Interviewer: An arginine sits in a loop between helices at the binding site of our target, a DUF3718 domain-containing protein from Ferrimonas. The binder is an antibody Fv.

The target sequence: MKALLLGAIMALGCSTMAVAETRSIVAADDSMETRVCVQAATIPMRRFSKALRHNRLDYKIIGKHLRCNNEAVATFAARYNSDDRVANRLARYSNEEVRTKVKITELASLSGTLVISAN

The starting design: VH: EVKLVESGGGLGQPGGSLRLSCATSGFTSSSGNSNWARQPPGKALEWLGFIQTFGDYITTEYSASVKGRFTISRDNSQGILYLQMNTLRAEDSATYYCARREFDGPTYWGQGTSVTVSS VL: DVLMTQTPLSLPVSLGDQASISCRFSQSLLSLLGWDDNEWYLQKSGQSPKLLIYKTKNRASGVPDRFSGSGSGTDFTLKISRVEAEDLGVYYCFQRYHRTDTFGGGTKLEIK

The two are predicted to dock like this:
Amino acid sequence: MKALLLGAIMALGCSTMAVAETRSIVAADDSMETRVCVQAATIPMRRFSKALRHNRLDYKIIGKHLRCNNEAVATFAARYNSDDRVANRLARYSNEEVRTKVKITELASLSGTLVISAN
Amino acid sequence: EVKLVESGGGLGQPGGSLRLSCATSGFTSSSGNSNWARQPPGKALEWLGFIQTFGDYITTEYSASVKGRFTISRDNSQGILYLQMNTLRAEDSATYYCARREFDGPTYWGQGTSVTVSS
Amino acid sequence: DVLMTQTPLSLPVSLGDQASISCRFSQSLLSLLGWDDNEWYLQKSGQSPKLLIYKTKNRASGVPDRFSGSGSGTDFTLKISRVEAEDLGVYYCFQRYHRTDTFGGGTKLEIK
Repeated sequence: MKALLLGAIMALGCSTMAVAETRSIVAADDSMETRVCVQAATIPMRRFSKALRHNRLDYKIIGKHLRCNNEAVATFAARYNSDDRVANRLARYSNEEVRTKVKITELASLSGTLVISAN
Repeated sequence: EVKLVESGGGLGQPGGSLRLSCATSGFTSSSGNSNWARQPPGKALEWLGFIQTFGDYITTEYSASVKGRFTISRDNSQGILYLQMNTLRAEDSATYYCARREFDGPTYWGQGTSVTVSS
Repeated sequence: DVLMTQTPLSLPVSLGDQASISCRFSQSLLSLLGWDDNEWYLQKSGQSPKLLIYKTKNRASGVPDRFSGSGSGTDFTLKISRVEAEDLGVYYCFQRYHRTDTFGGGTKLEIK
């Protein structure tokens, strides 16, 4: 079952607003690393940059060291964040090759929930 | 619930050493930003330095008043923050506080431990 | 080097008054993204500092809504809308800036 609507627009003569299903996001824990992973997937670059600075982090530290759901944070951001600038900045410092134009793959889910864990 | 408890204060000799400990609990990650501050009797609070950890990445910064004499470290397995105080001076007599900031949240402080350096 | 001025040094009030405390950085220290991370503390005699405000405007748990923080850039303010006896003590501004942190010199809130 697909949990993410990838640009699907239904306007079939009904005057209702288009409702896109959104993926539920659940952090696996309250750790700093997991919170950064959630932000890398969910917020635009300007807000992400501010959050990093407030916590004495930067794109070099994160891009080099952080893994999210068993992939480099840059690849993870490219997969999930609609603002591709986040992944592009992180990729400059990643230890792994990163595809910065990753198509969003809708994952089958019982509830459309994405569990995010740093690792 | 977040809790910080300082210990290891007491009487020191000029030129001697003391090590302060700060036991932390209620934080879900070993990563974070932790600080030491002090307050001499009847005087203003003074920031001493911080340790920032993020996985294996560690950085420290110190105020000019203690740089080169004090060292901040952390035992991630036990969640204990340390302040190693070398080359003690009478001016180091103060109540010492540890503090740790929750990611994108409030800063939590301990109750303090007293250090007296006799002449 | 972060230079911070906290004013006033002493603030005599009557109970029920509004109180306002200011914290200002020198213009040469404008490193834009760090300026919004301002905290306010109250220290009562013989006690450790108590966090009142974090991230410039957020009240810490258990802090009454008569306390408010505001500001941006170089200027930050703590206001107390109606001073109560429990509010007396020394207030400290604390700014987290890049690779350093700084306390202000303190403001003693006291009865006239």

Designer: Every structure and binding effect here is computed, not measured. H: and L: mark the binder's heavy and light chains, numbered sequentially; unprefixed residues, like that arginine, Arg56, are the target's.

Interviewer: Round one swaps H:Ser31 to His and H:Phe54 to Lys. The serine touches Met32 and hydrogen-bonds to Glu33; the phenylalanine rests against both, plus Leu57, Ile62 and Leu66. Better or worse predicted binding?

Designer: Worse, with no reliable placement. A charge probably suits that greasy patch poorly, though either swap could be responsible.

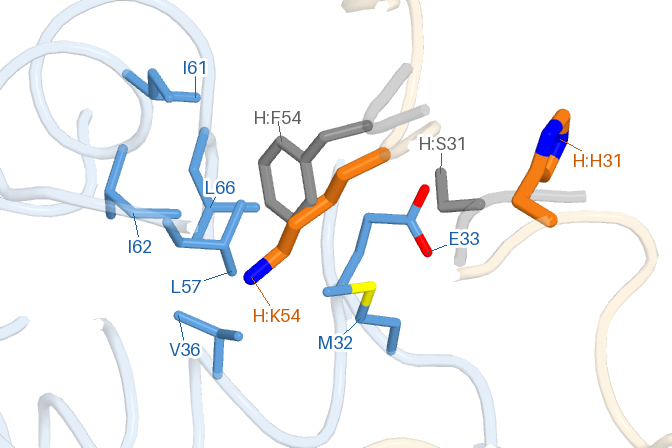
H:Ser31 to His and H:Phe54 to Lys, overlaid on the earlier pose near Met32, Leu57 and Ile62, with old side chains gray, new ones orange and target residues blue. The close-ups each come from a single predicted structure, whose polar contacts are dashed; the description keeps to bonds found in a majority of the models.

Interviewer: H:Phe50 to Ile replaces a CDR-H2 ring lying against Arg56. Is the predicted effect positive, negative or null?

Designer: Strongly positive, so this becomes the parent sequence, the base for further swaps. Isoleucine still touches Arg56. H:Asn33 moves its hydrogen bond from Arg56 to the Asn55 backbone, and H:Gln52 bonds to Arg56's backbone. Perhaps the smaller residue lets these particular neighbours resettle.

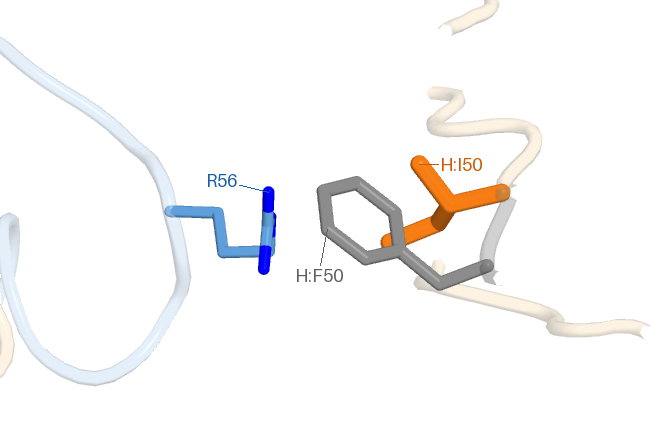
H:Phe50 to Ile beside Arg56.

Interviewer: Next, H:Tyr57 to Ile and L:His98 to Tyr. The tyrosine covers Ile61 and His65; the histidine grazes Arg56. Which way does predicted affinity move?

Designer: Sharply downward, and the binding mode is uncertain. I suspect the lost ring over that helix, but the swaps aren't separated.

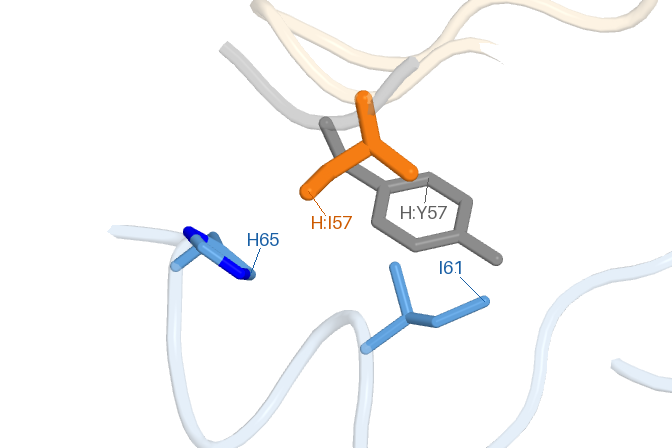
H:Tyr57 to Ile near Ile61 and His65.

Interviewer: Take H:Phe54 to Ala, L:Arg99 to Thr and L:Thr100 to Ser. The phenylalanine's patch now includes Val36 and Ile61; the other two brush Arg56. Could this weaken the interaction?

Designer: Yes, greatly, by prediction. No dependable pose emerges. A methyl group probably cannot fill the ring's space, although the light-chain swaps may contribute.

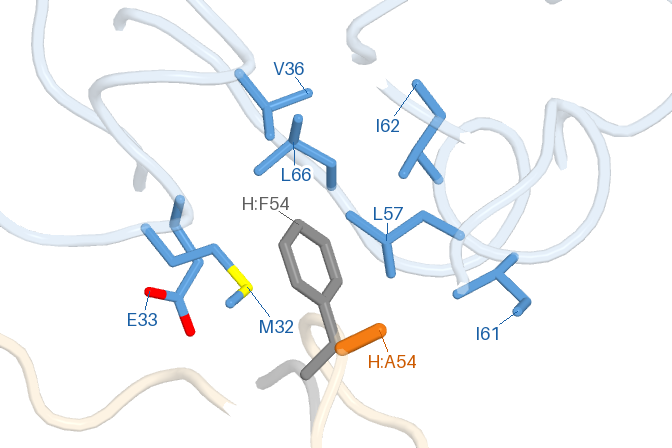
H:Phe54 to Ala, overlaid on the earlier pose near Met32, Val36, Leu57 and Ile62.

Interviewer: Suppose we swap H:Tyr57 to Arg, H:Asp104 to Ser and L:Leu33 to Phe. H:Tyr57 covers Ile61 and His65, H:Asp104's backbone bonds to Asn55, and L:Leu33 skims Arg53. What happens?

Designer: Modelled binding weakens severely. Without a trustworthy pose, contacts can't explain it, though arginine may cover Ile61 poorly.

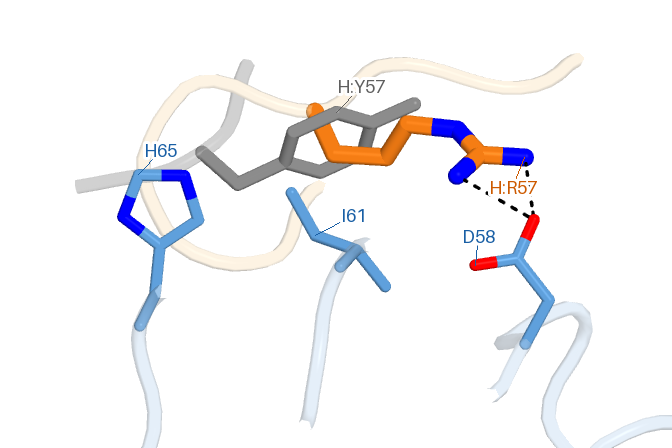
H:Tyr57 to Arg near Asp58, Ile61 and His65.

Interviewer: Now H:Gly55 to Ala and L:Arg99 to Tyr. The glycine's backbone bonds to Glu33, and the arginine grazes Arg56. Can this out-bind the parent sequence?

Designer: It's predicted to, and both swaps carry forward. Alanine keeps the bond and reaches His65, while tyrosine still only grazes Arg56. The added methyl could help, as could removing a positive charge near Arg56.

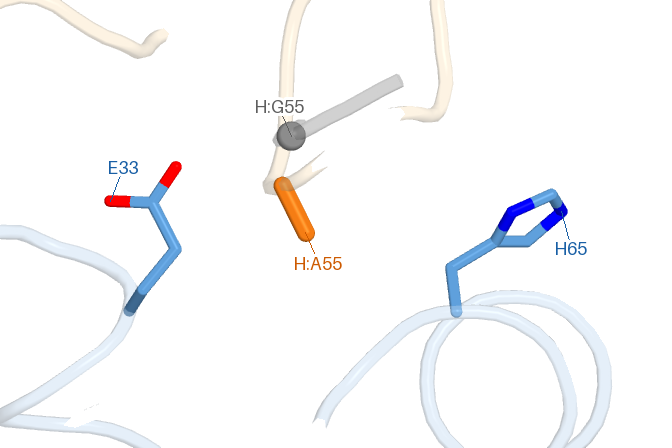
H:Gly55 to Ala beside Glu33 and His65.

Interviewer: Consider H:Thr28 to Ser, H:Asp56 to Asn and H:Tyr57 to Ile. H:Thr28 brushes Asp30, Ser31 and Arg35, H:Asp56 hydrogen-bonds to His65, and H:Tyr57 covers Ile61 and His65. Better or worse?

Designer: Far worse in the prediction. Serine gains a bond to Asp30, but asparagine lets go of His65 and isoleucine misses Ile61. The CDR-H2 losses plausibly outweigh the gain.

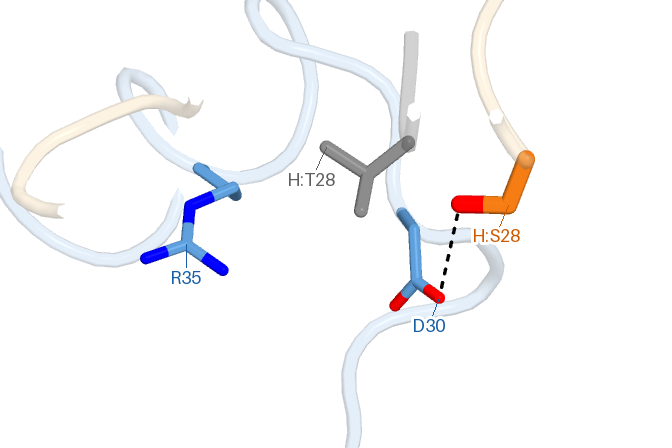
H:Thr28 to Ser near Asp30 and Arg35.

Interviewer: What is the effect of H:Tyr57 to His alone, over Ile61 and His65?

Designer: Strongly negative for computed affinity. Histidine touches both and even hydrogen-bonds to His65, yet contacts with Met32, Val36 and Arg56 slip elsewhere. Tyrosine's larger ring may help seat the whole binder.

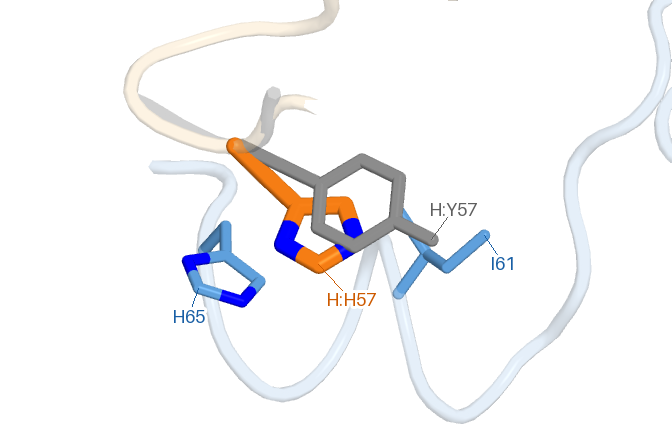
H:Tyr57 to His beside Ile61 and His65.

Interviewer: H:Gln52 lies against Arg56 and bonds to its backbone. Where does predicted affinity go with H:Gln52 to Ile?

Designer: Steeply down. Isoleucine still touches Arg56 but cannot make the bond. That loss needn't be the cause; branching so close to the backbone may fit badly here.

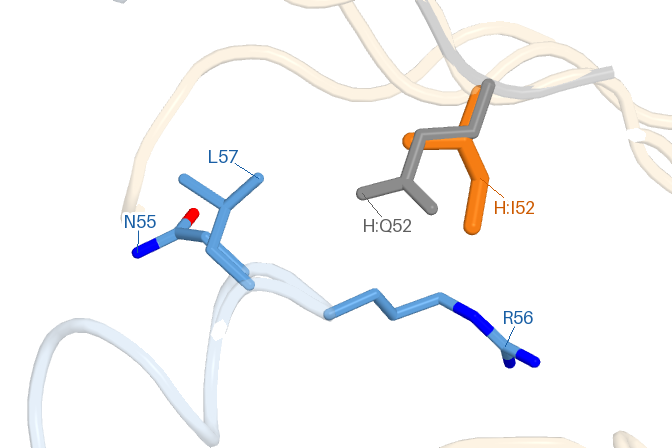
H:Gln52 to Ile near Asn55, Arg56 and Leu57.

Interviewer: Could L:Asp37 to Phe with L:Tyr97 to Phe weaken binding? The aspartate skims Arg53 and His54; the tyrosine has no lasting contact.

Designer: Yes, the prediction is weaker. L:Phe37 settles against Arg53 and His54, L:Phe97 brushes Arg56, and H:Ser29 loses Met32. This basic stretch may prefer an acid nearby.

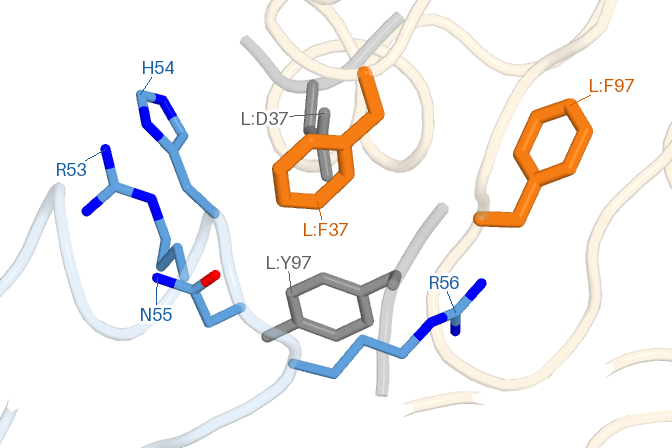
L:Asp37 to Phe and L:Tyr97 to Phe near Arg53, His54 and Arg56.

Interviewer: Suppose we introduce H:Thr28 to Asn, H:Asp104 to Thr and H:Gly105 to Gln. H:Thr28 brushes Asp30, Ser31 and Arg35. In CDR-H3, H:Asp104 touches His54 and bonds through its backbone to Asn55, while H:Gly105 grazes His54.

Designer: Binding is expected to weaken greatly. Asparagine only brushes Asp30, threonine skims Arg35, and glutamine finds no stable partner. CDR-H3 may shift, losing its hold on His54 and Asn55.

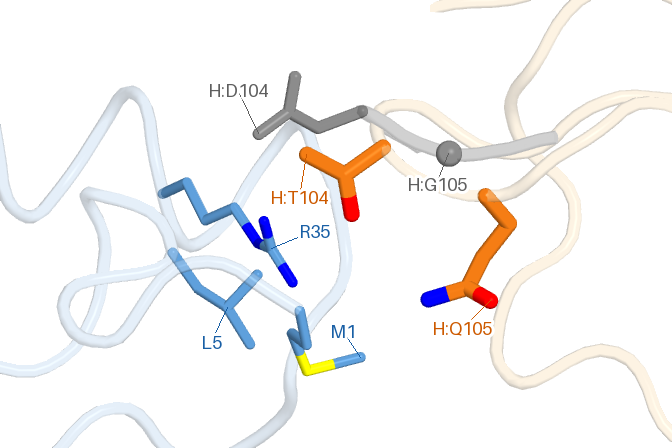
H:Asp104 to Thr and H:Gly105 to Gln, with the old binder overlaid on the new pose, alongside Met1, Leu5 and Arg35.

Interviewer: H:Asp56 to Gly removes a side chain hydrogen-bonded to His65. Can that beat the parent sequence?

Designer: No, predicted binding falls far short. Glycine makes no lasting contact. Asparagine also lost His65 here, so the carboxylate itself seems to matter.

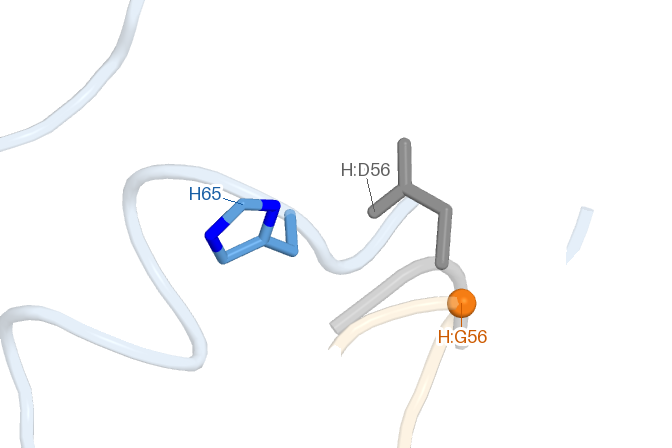
H:Asp56 to Gly near His65.

Interviewer: In CDR-L3, take L:Arg96 to Trp and L:Asp101 to Ser. The arginine has no stable contact; the aspartate forms a salt bridge with Arg56. Better or worse?

Designer: Predicted worse. Tryptophan lies against Arg56, but serine drops the bridge. Arg56 leaves H:Asn33 and H:Ile50, pairs with L:Asp37 and nears the like-charged H:Arg101. Losing its original partner probably displaces it.

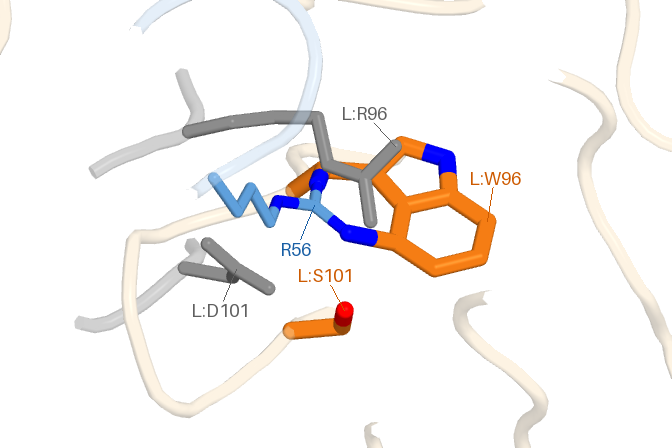
L:Arg96 to Trp and L:Asp101 to Ser around Arg56.

Interviewer: Now H:Ile50 to Phe, H:Gln52 to Leu and L:Arg96 to Trp. Both heavy-chain residues touch Arg56, the glutamine also bonding to its backbone; L:Arg96 has no firm contact. What's the predicted effect?

Designer: Positive, giving a new parent sequence. All three lie against Arg56, and leucine also reaches Met32. H:Asn33 bonds to Arg56 again, and H:Glu102 gains a salt bridge with Arg35. Aromatic rings suit arginine's flat charged group, plausibly more so with L:Asp101 retained. No swap earns sole credit, but the glutamine's bond is dispensable in this setting.

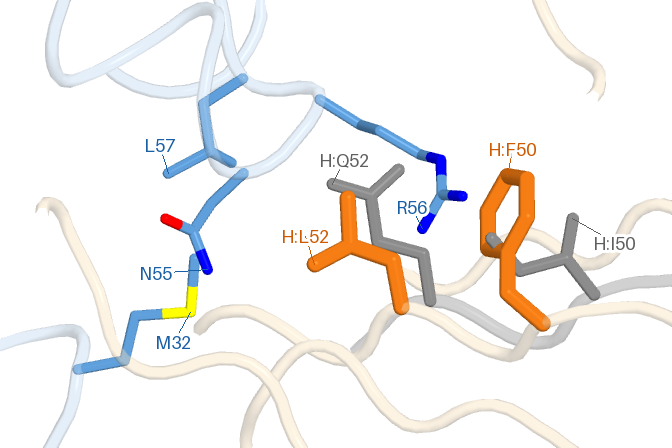
H:Gln52 to Leu and H:Ile50 to Phe near Met32 and Arg56.

Interviewer: L:His98 has no persistent target contact now. Which way does L:His98 to Gln move affinity?

Designer: It stays about level in the prediction, so the parent sequence stands. Glutamine doesn't engage the target either, which likely explains it.

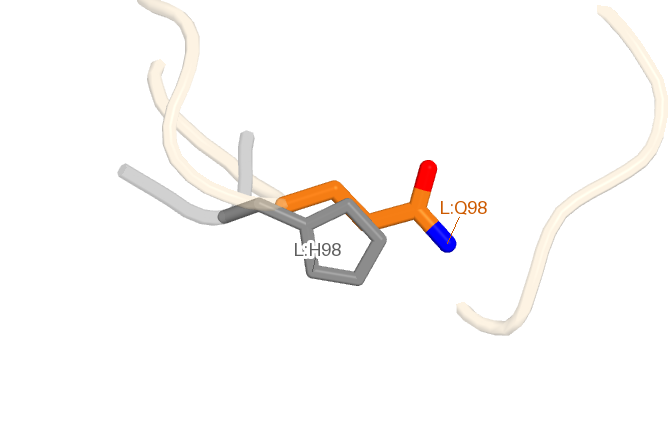
L:His98 to Gln, with no target residue close enough to draw.

Interviewer: Could H:Thr28 to Arg, H:Phe103 to Trp and L:Lys55 to Ser weaken things? H:Thr28 bonds to Asp30 and L:Lys55 touches His54. H:Phe103 nestles among Met32, Arg35, Val36, Gln39, Ala51, Leu52, Asn55 and Leu57.

Designer: Yes, modelled binding weakens. Arginine forms a salt bridge with Asp30, but serine only grazes His54, and tryptophan keeps just Met32, Arg35 and Asn55. Salt bridges to Arg35 and Lys50 vanish. Tryptophan may be too bulky for the pocket.

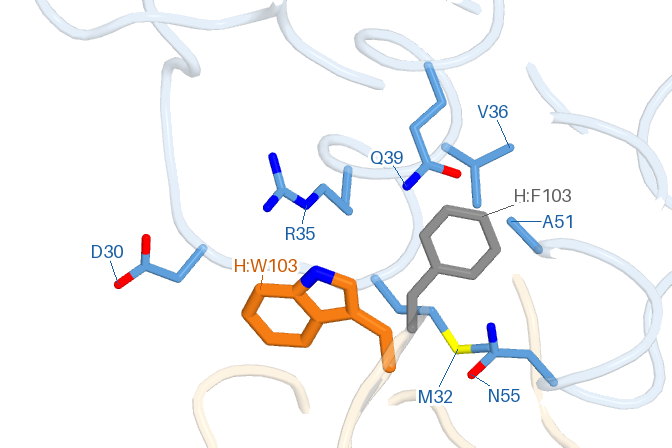
H:Phe103 to Trp near Met32, Arg35, Val36 and Asn55.

Interviewer: Suppose we combine L:Tyr97 to Phe and L:His98 to Gln, where neither old residue holds the target.

Designer: Little predicted change, so neither is kept. Phenylalanine's backbone bonds to Arg56 and glutamine brushes it, but these side chains appear peripheral.

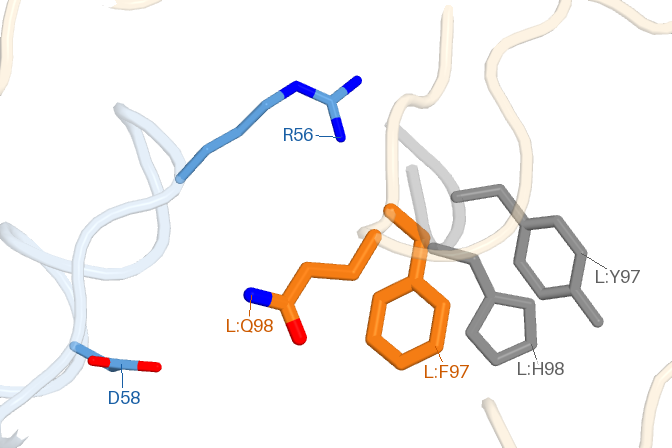
L:Tyr97 to Phe and L:His98 to Gln near Arg56 and Asp58.

Interviewer: Which design comes out best overall?

Designer: The one from round fourteen, with a confidently modelled interface and far better predicted binding than the start. It carries H:Leu52, H:Ala55, L:Trp96 and L:Tyr99, with H:Phe50 restored.

Its sequence: VH: EVKLVESGGGLGQPGGSLRLSCATSGFTSSSGNSNWARQPPGKALEWLGFILTFADYITTEYSASVKGRFTISRDNSQGILYLQMNTLRAEDSATYYCARREFDGPTYWGQGTSVTVSS VL: DVLMTQTPLSLPVSLGDQASISCRFSQSLLSLLGWDDNEWYLQKSGQSPKLLIYKTKNRASGVPDRFSGSGSGTDFTLKISRVEAEDLGVYYCFQWYHYTDTFGGGTKLEIK

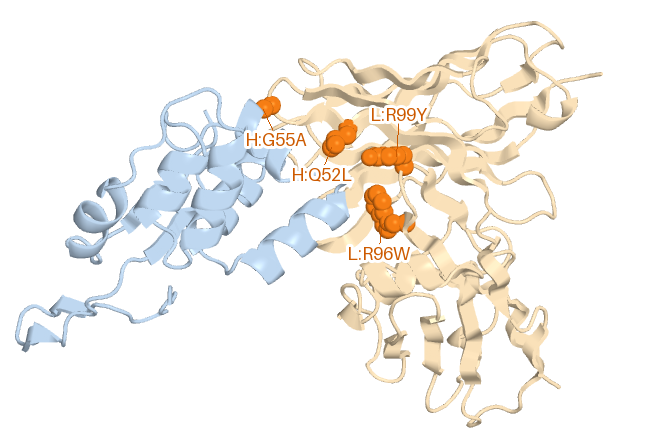
The final complex, with the target pale blue, the binder pale orange and side chains that differ from the start as orange spheres.

Interviewer: So what does this target want from a binder?

Designer: The predictions favor enclosing Arg56 with H:Phe50, H:Leu52 and L:Trp96, while L:Asp101 pairs with its charge. They favor phenylalanines at H:54 and H:103 for the hydrophobic surfaces around Met32, Val36 and Leu57. Along Ile61 and His65, the clearest preferences are H:Asp56 and H:Tyr57, with a small alanine at H:55. CDR-H3's backbone holds His54 and Asn55, while the acids H:Glu102 and L:Asp36 meet Arg35 and Lys50.

Single swaps argue against histidine at H:57, glycine at H:56 and isoleucine at H:52. Less certainly, since these came in combinations, avoid shrinking or charging H:Phe54, enlarging H:Phe103, replacing H:Asp104 or removing Arg56's acidic partner.